The target is a DUF2170 domain-containing protein from Gammaproteobacteria.

Target sequence: MTPQEKLNQLAVGLNGATGFNGLVFSTELMPGDVDVLILTLGDREEFPIYITVDESQILCITHLWTETEVNPAKKMDLLDALLTLNIPIPLSSFSKIGQQYVIFGALSIHSSLDQVIEEVDTLSDNTLTAVEELSAYLLKK

Starting minibinder sequence: GFTFSKDQEFDSEEELEAFIKELFPYFFGKNKGVGKRAEKMAPYIFAILAAFYRHQYRLALAR

All structures and binding effects described here are computed, and none is measured.

The binder variant Phe2Thr+Arg58Tyr is predicted to be neutral for binding relative to the starting design. In that design, the binder's loop residue Phe2 makes a backbone hydrogen bond to target Gln99, and Arg58 in helix 2 forms a salt bridge with target Glu28. Neither replacement keeps a stable contact, and binder Phe4 also leaves target Thr66 and Gln99. These interactions may be dispensable, or their loss may be offset by binder Asp7 no longer lying near the like charge of target Glu69. The starting design remains the incumbent, the best design so far.

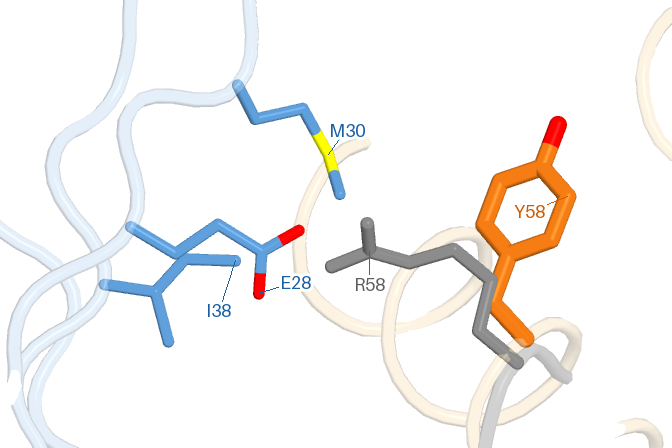
Arg58Tyr is shown with target Glu28, Met30 and Ile38, with the old side chain in gray, the new one in orange and target residues in blue. The close-ups each come from a single predicted structure, whose polar contacts are dashed; the text counts only contacts that most of the models share.

Modelling of Phe27Trp+Tyr44Phe against the target places it below the incumbent. Binder Phe27, in helix 1, normally rests against target Ile97 and Gly98, while Tyr44 in helix 2 lies on target Val34 and Asp54. The variant cannot be placed reliably on the target, so its contacts are unknown. The larger indole may crowd the site at position 27, but its effect cannot be separated from removal of the Tyr44 hydroxyl. Neither substitution is kept.

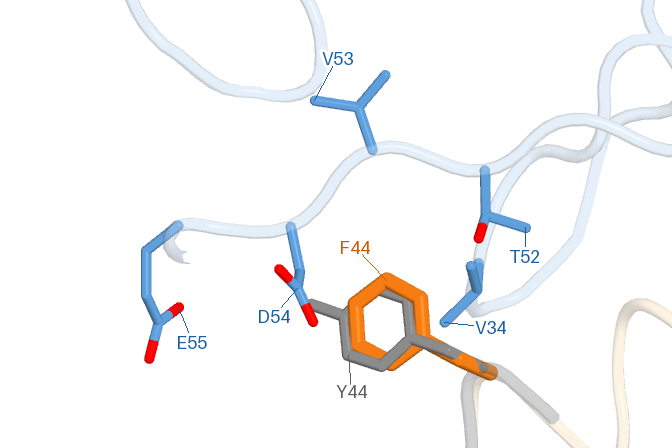
Tyr44Phe is shown with target Val34, Thr52, Val53 and Asp54.

Thr3Gln leaves predicted binding to the target essentially unchanged. Thr3, in the binder's N-terminal loop, only grazes target Gln99, whereas the longer glutamine reaches target Thr68. Binder Asp7 again ceases to lie near target Glu69. Neither the added contact nor the separation of these negative charges appears to be worth much, and the incumbent stands.

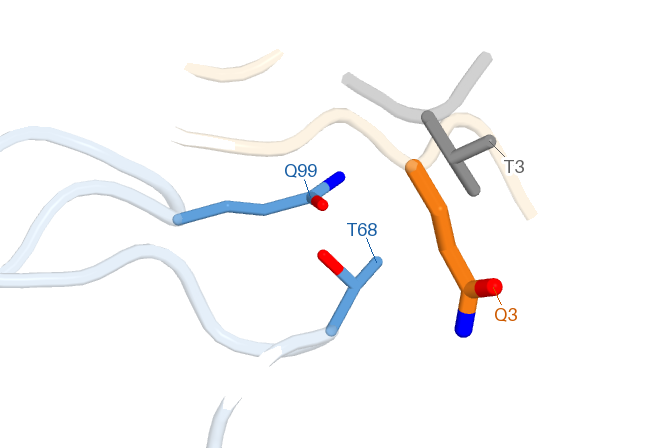
Thr3Gln is shown with target Thr68 and Gln99.

With Lys6Ser, the binder is expected to hold the target about as firmly as before. The loop lysine makes only marginal contact with target Leu64, Thr66, Glu69 and Gln100. Serine instead forms hydrogen bonds with the target's Thr66 backbone and with Glu69. Such bonds may yield little because the same groups would otherwise bond to water. Lys6 is retained.

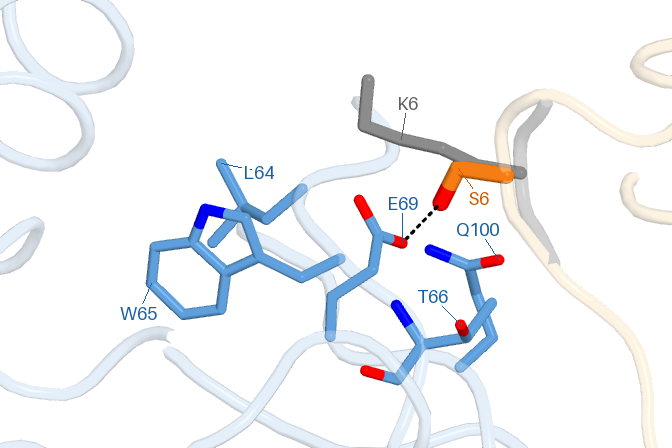
Lys6Ser is shown with target Leu64, Thr66, Glu69 and Gln100.

If the binder undergoes Tyr44His+Gln56Phe, its complex with the target is predicted to form far less readily. Both positions lie in helix 2, where Tyr44 covers target Val34 and Asp54 and Gln56 just reaches target Tyr50. No dependable bound arrangement emerges for the variant. The smaller, more polar ring at position 44 may fit poorly, or a bulky aromatic at position 56 may disturb the edge of the interface. The pair is discarded.

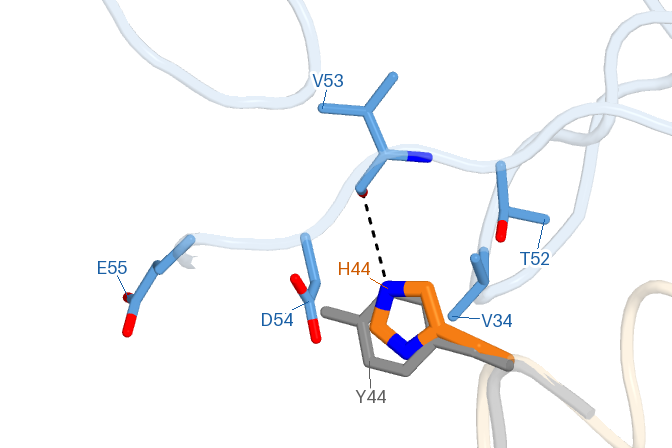
Tyr44His is shown with target Val34, Thr52, Val53 and Asp54.

The Asn31Tyr+Ile48Val variant is computed to engage the target more strongly than the incumbent does. Binder position 31, in helix 1, has no persistent target contact with either side chain. In helix 2, Ile48 sits against target Tyr50, Thr52 and Ile61, and valine keeps Tyr50 and Ile61 while giving up Thr52. Elsewhere, binder Tyr44 gains target Val53, binder Phe4 loses target Thr66, and binder Asp7 is no longer close to target Glu69. The smaller branched side chain may let the helix settle better against the target's strands, although neither substitution is tested alone. Both are carried forward in the new incumbent.

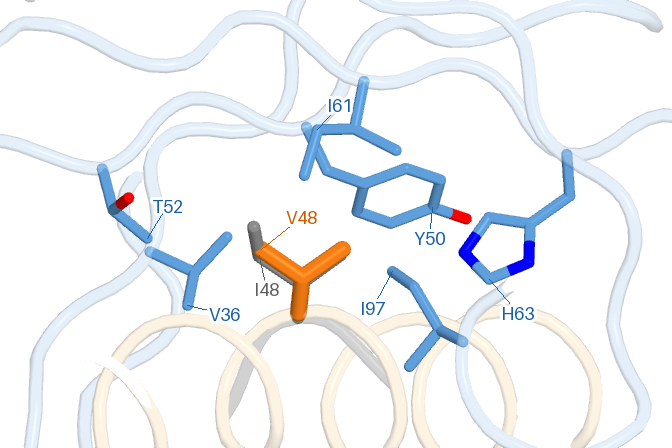
Ile48Val is shown with target Tyr50, Thr52, Ile61 and neighboring residues.

For Phe27Asn+Arg54Trp, the predicted effect on binding is strongly unfavorable. In the incumbent, binder Phe27 contacts target Ile97, and Arg54 in helix 2 lies along target Met30. The variant gives no trustworthy model of the complex. A small polar amide is plausibly a poor partner for Ile97, and a rigid indole may not fit where the flexible arginine does. Either could account for the decline, and neither is adopted.

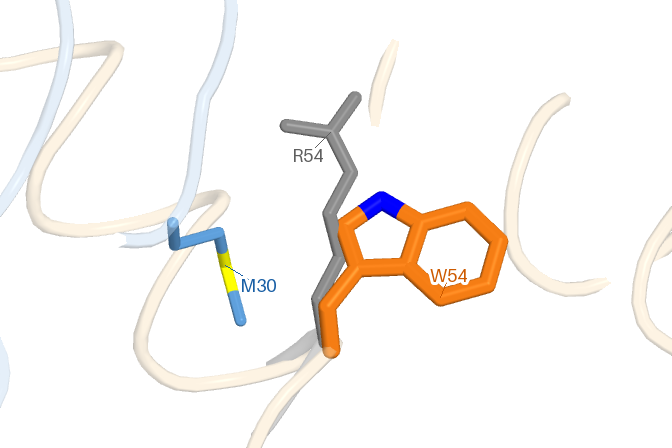
Arg54Trp is shown with target Met30.

Computation places Lys6Arg+Leu49His level with the incumbent. Where binder Lys6 only skims the target, arginine donates hydrogen bonds to the backbone of target Glu46, His63 and Leu64. In helix 2, histidine exchanges the contact of Leu49 with target Ile97 for packing against target His63 and Gln100, with a hydrogen bond to His63. Binder Thr3 loses target Gln99, and binder Tyr44 loses target Val53. The new polar interactions may simply balance the lost packing, and the incumbent is unchanged.

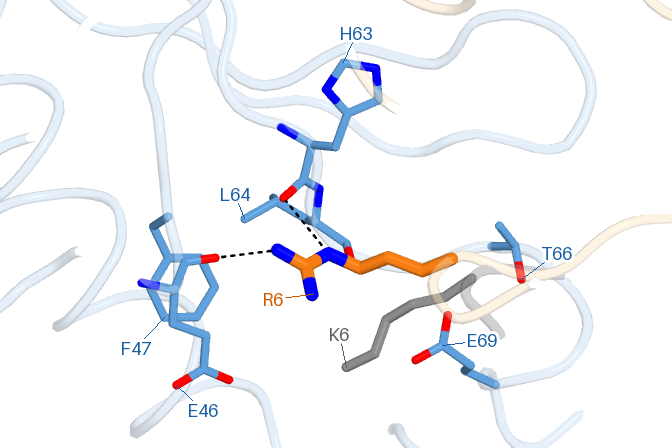
Lys6Arg is shown with target Glu46, His63, Leu64, Thr66 and Glu69.

Tyr53Asn+His55Ser greatly weakens predicted binding to the target. In helix 2 of the incumbent, Tyr53 hydrogen-bonds to target Gln100, while His55 lies against target Ile38 and Pro48 and hydrogen-bonds to target Tyr50. The variant's position on the target is too uncertain to assign contacts. Both replacements remain polar but are shorter, which suggests that lost reach or packing at one or both sites is responsible. The variant is set aside.

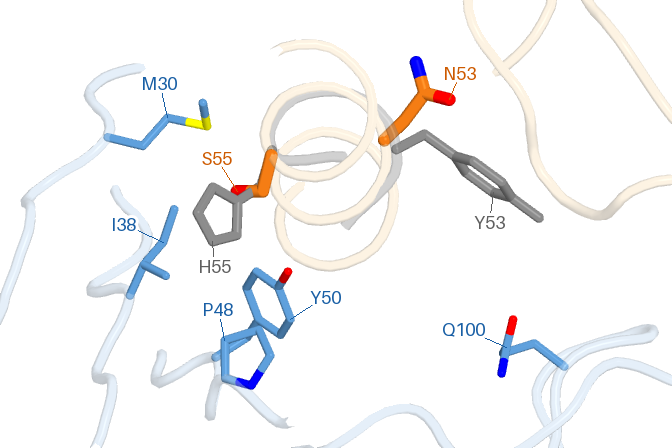
His55Ser and Tyr53Asn are shown with target Ile38, Pro48, Tyr50 and Gln100.

With Thr3Tyr+Lys6Ile, the modelled binder holds the target about as firmly as the incumbent does. Tyrosine gives up the contact of binder Thr3 with target Gln99, and the backbone hydrogen bond from binder Phe2 to that residue also disappears. Isoleucine settles against target Thr66, which the lysine only brushed. The N-terminal loop again seems able to trade contacts with little consequence. Neither substitution is carried forward.

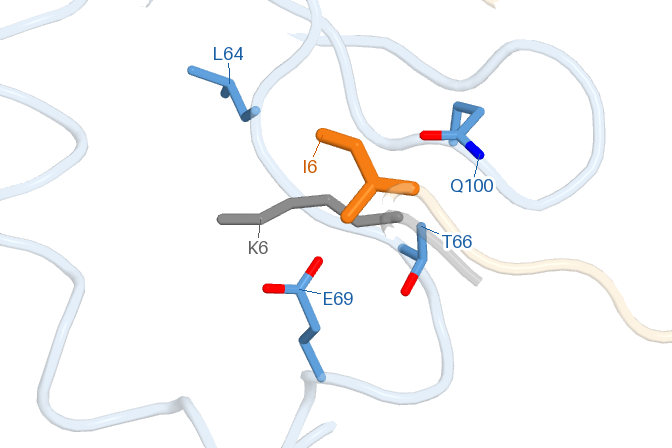
Lys6Ile is shown with target Leu64, Thr66, Glu69 and Gln100.

If the binder carries Leu49Ile+Ala51Val, the complex is expected to form about as readily. Binder position 49 shifts from target Ile97 to His63 and Gln100. Nearby in helix 2, valine keeps the contacts of Ala51 with target Val36 and Tyr50 and adds Met30 and Ile38. However, binder Val48 loses target Tyr50, binder Arg54 loses target Met30 and binder Tyr44 loses target Val53, while binder Phe27 regains target Gly98. The branched side chains appear to redistribute packing without improving it, and the incumbent stays.

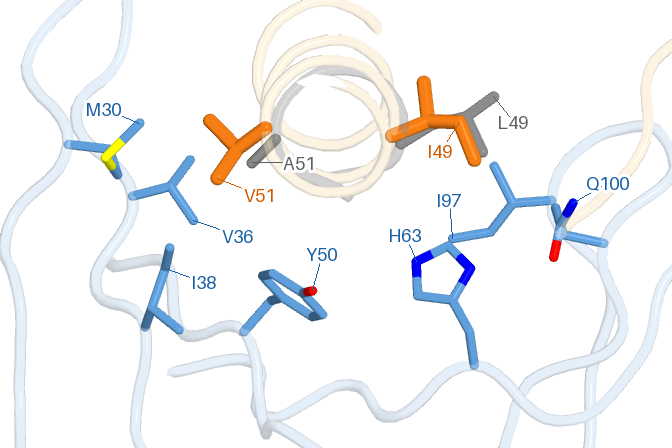
Ala51Val and Leu49Ile are shown with target Met30, Val36, Ile38, Tyr50, His63, Ile97 and Gln100.

The Phe24Lys+Ile45Leu variant is predicted to engage the target more strongly than the incumbent. Binder Phe24, in helix 1, has no lasting contact with the target, but lysine there forms a salt bridge with Asp33 in a target loop. In helix 2, leucine rests on target Ile97 as isoleucine did. Binder Phe2 and Thr3 both lose their contacts with target Gln99. The new charge pair is a plausible source of the gain, though a better fit of leucine could also contribute. This variant becomes the incumbent.

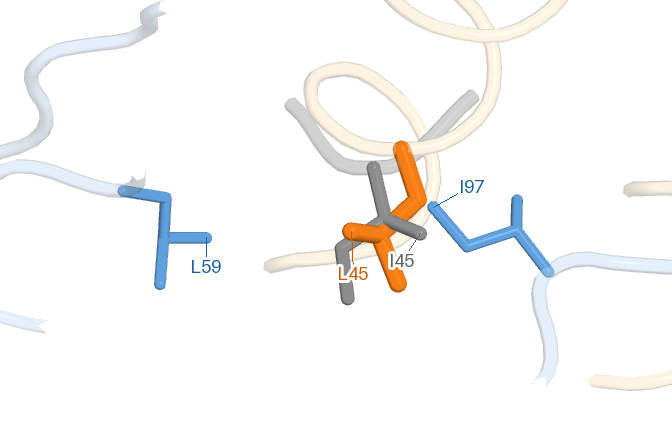
Ile45Leu is shown with target Leu59 and Ile97.

The computed effect of Tyr44Thr+His55Asn on binding is neutral. Threonine touches target Thr52 in place of the tyrosine's contacts with target Val34, Val53 and Asp54. Binder His55, which in this incumbent lies on target Ile38 and Pro48, gives way to an asparagine that keeps Ile38 and both touches and hydrogen-bonds to target Tyr50. Binder Met41 loses target Asp54, and binder Val48 loses target Tyr50. Neither ring thus seems essential in this combination, perhaps because the new contacts compensate. The pair is not adopted.

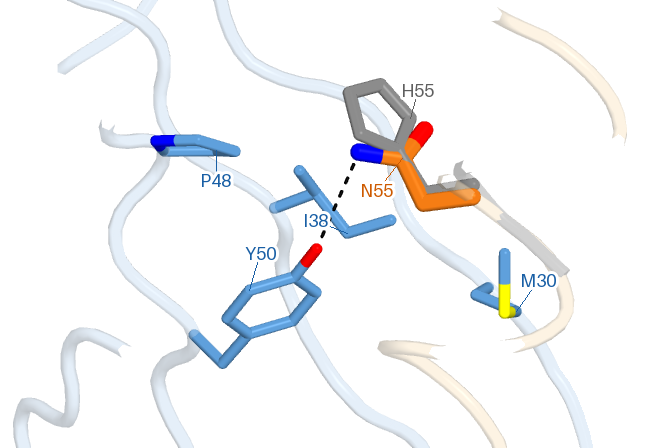
His55Asn is shown with target Met30, Ile38, Pro48 and Tyr50.

Modelling of Phe27Ile against the target places it above the incumbent. Isoleucine keeps the phenylalanine's contact with target Ile97 but not that with Gly98. Binder Phe2 and Phe4 gain backbone hydrogen bonds to target Gln99, and Phe4 returns to target Thr66, while binder Tyr53 loses its hydrogen bond to target Gln100. Here the gain belongs to a single substitution. A compact aliphatic side chain may preserve hydrophobic contact with Ile97 while letting the binder's N-terminal loop lie closer to the target. Ile27 is carried forward.

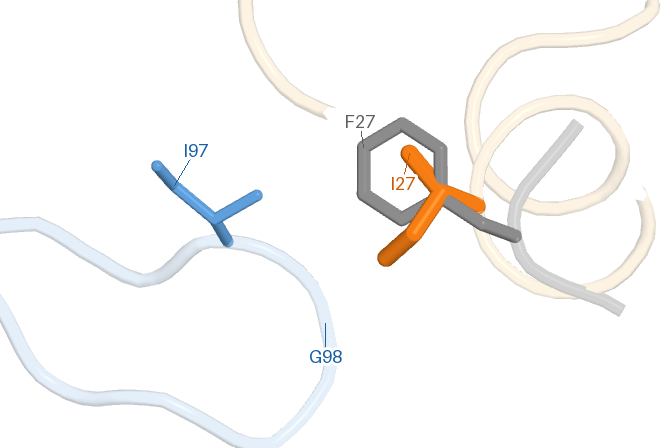
Phe27Ile is shown with target Ile97 and Gly98.

Tyr31Gln+Gln56Trp sharply weakens modelled binding to the target. Binder Tyr31 lightly touches target Lys96 and Ile97, whereas glutamine makes no stable contact. At binder position 56, tryptophan leans on target Pro48 in place of a glancing contact with Tyr50. Binder Phe4 loses target Thr66, and binder Tyr26 loses its hydrogen bond to target Gln99. These modest changes do not readily explain so large a decline. The similar outcome of Tyr44His+Gln56Phe suggests that position 56 tolerates aromatics poorly, but neither variant isolates it. The incumbent is retained.

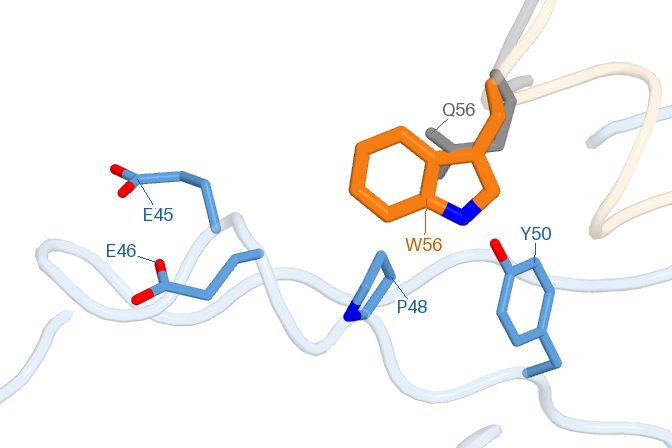
Gln56Trp is shown with target Glu45, Glu46, Pro48 and Tyr50.

With Phe4Gln+Leu45Trp, the binder is predicted to hold the target far less firmly. Binder Phe4 lies against target Thr66, Gln99 and Gln100. Glutamine keeps the backbone hydrogen bond and packing with target Gln99, touches Gly98 and bonds to the backbone of Ile97 and Gln99, but it leaves Thr66 and Gln100. Tryptophan at position 45 still contacts target Ile97. The added hydrogen bonds may not repay the loss of aromatic packing, or the indole may be too large for its site, and the contacts cannot distinguish these explanations. Neither substitution is kept.

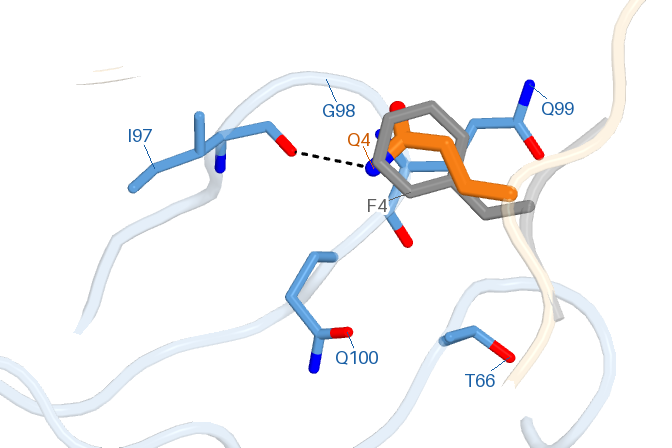
Phe4Gln is shown with target Thr66, Ile97, Gly98, Gln99 and Gln100.

The best design overall is Phe24Lys+Phe27Ile+Asn31Tyr+Ile45Leu+Ile48Val. Its predicted binding is far better than that of the starting design, and its interface is modelled with confidence.

Final sequence: GFTFSKDQEFDSEEELEAFIKELKPYIFGKYKGVGKRAEKMAPYLFAVLAAFYRHQYRLALAR

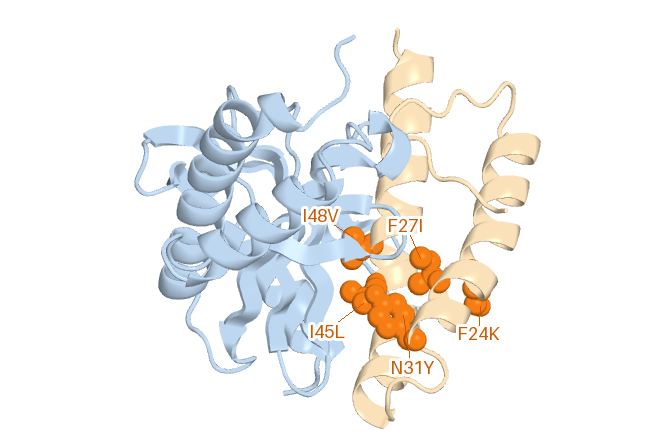
The final complex is shown with the target in pale blue, the binder in pale orange and the side chains that differ from the start as orange spheres.

The predictions favor a binder that lays compact hydrophobic side chains against the target's strands. Binder Ile27, Leu45 and Leu49 gather around target Ile97, and binder Val48 meets target Tyr50 and Ile61. Beside them, binder Ala47 and Ala51 fit against target Val34 and Val36, respectively, and binder Phe52 covers target Tyr50 and His63. Of the retained substitutions, only Phe27Ile is shown to help on its own.

Around this core, the favored design pairs binder Lys24 with target Asp33, places binder Phe4 and Tyr26 against target Gln99, and rests binder Tyr44 on target Val34 and Asp54. Binder position 55 appears to suit a side chain that reaches target Ile38, as histidine and asparagine do. Binder positions 2, 3, 6 and 58 tolerate the changes tried, and extra hydrogen bonds from position 6 bring no evident gain. The predictions disfavor variants with tryptophan or asparagine at binder position 27, tryptophan at 45 or 54, a large aromatic at 56, glutamine at 4, or shorter side chains at both 53 and 55, although each of these cautions rests on paired substitutions.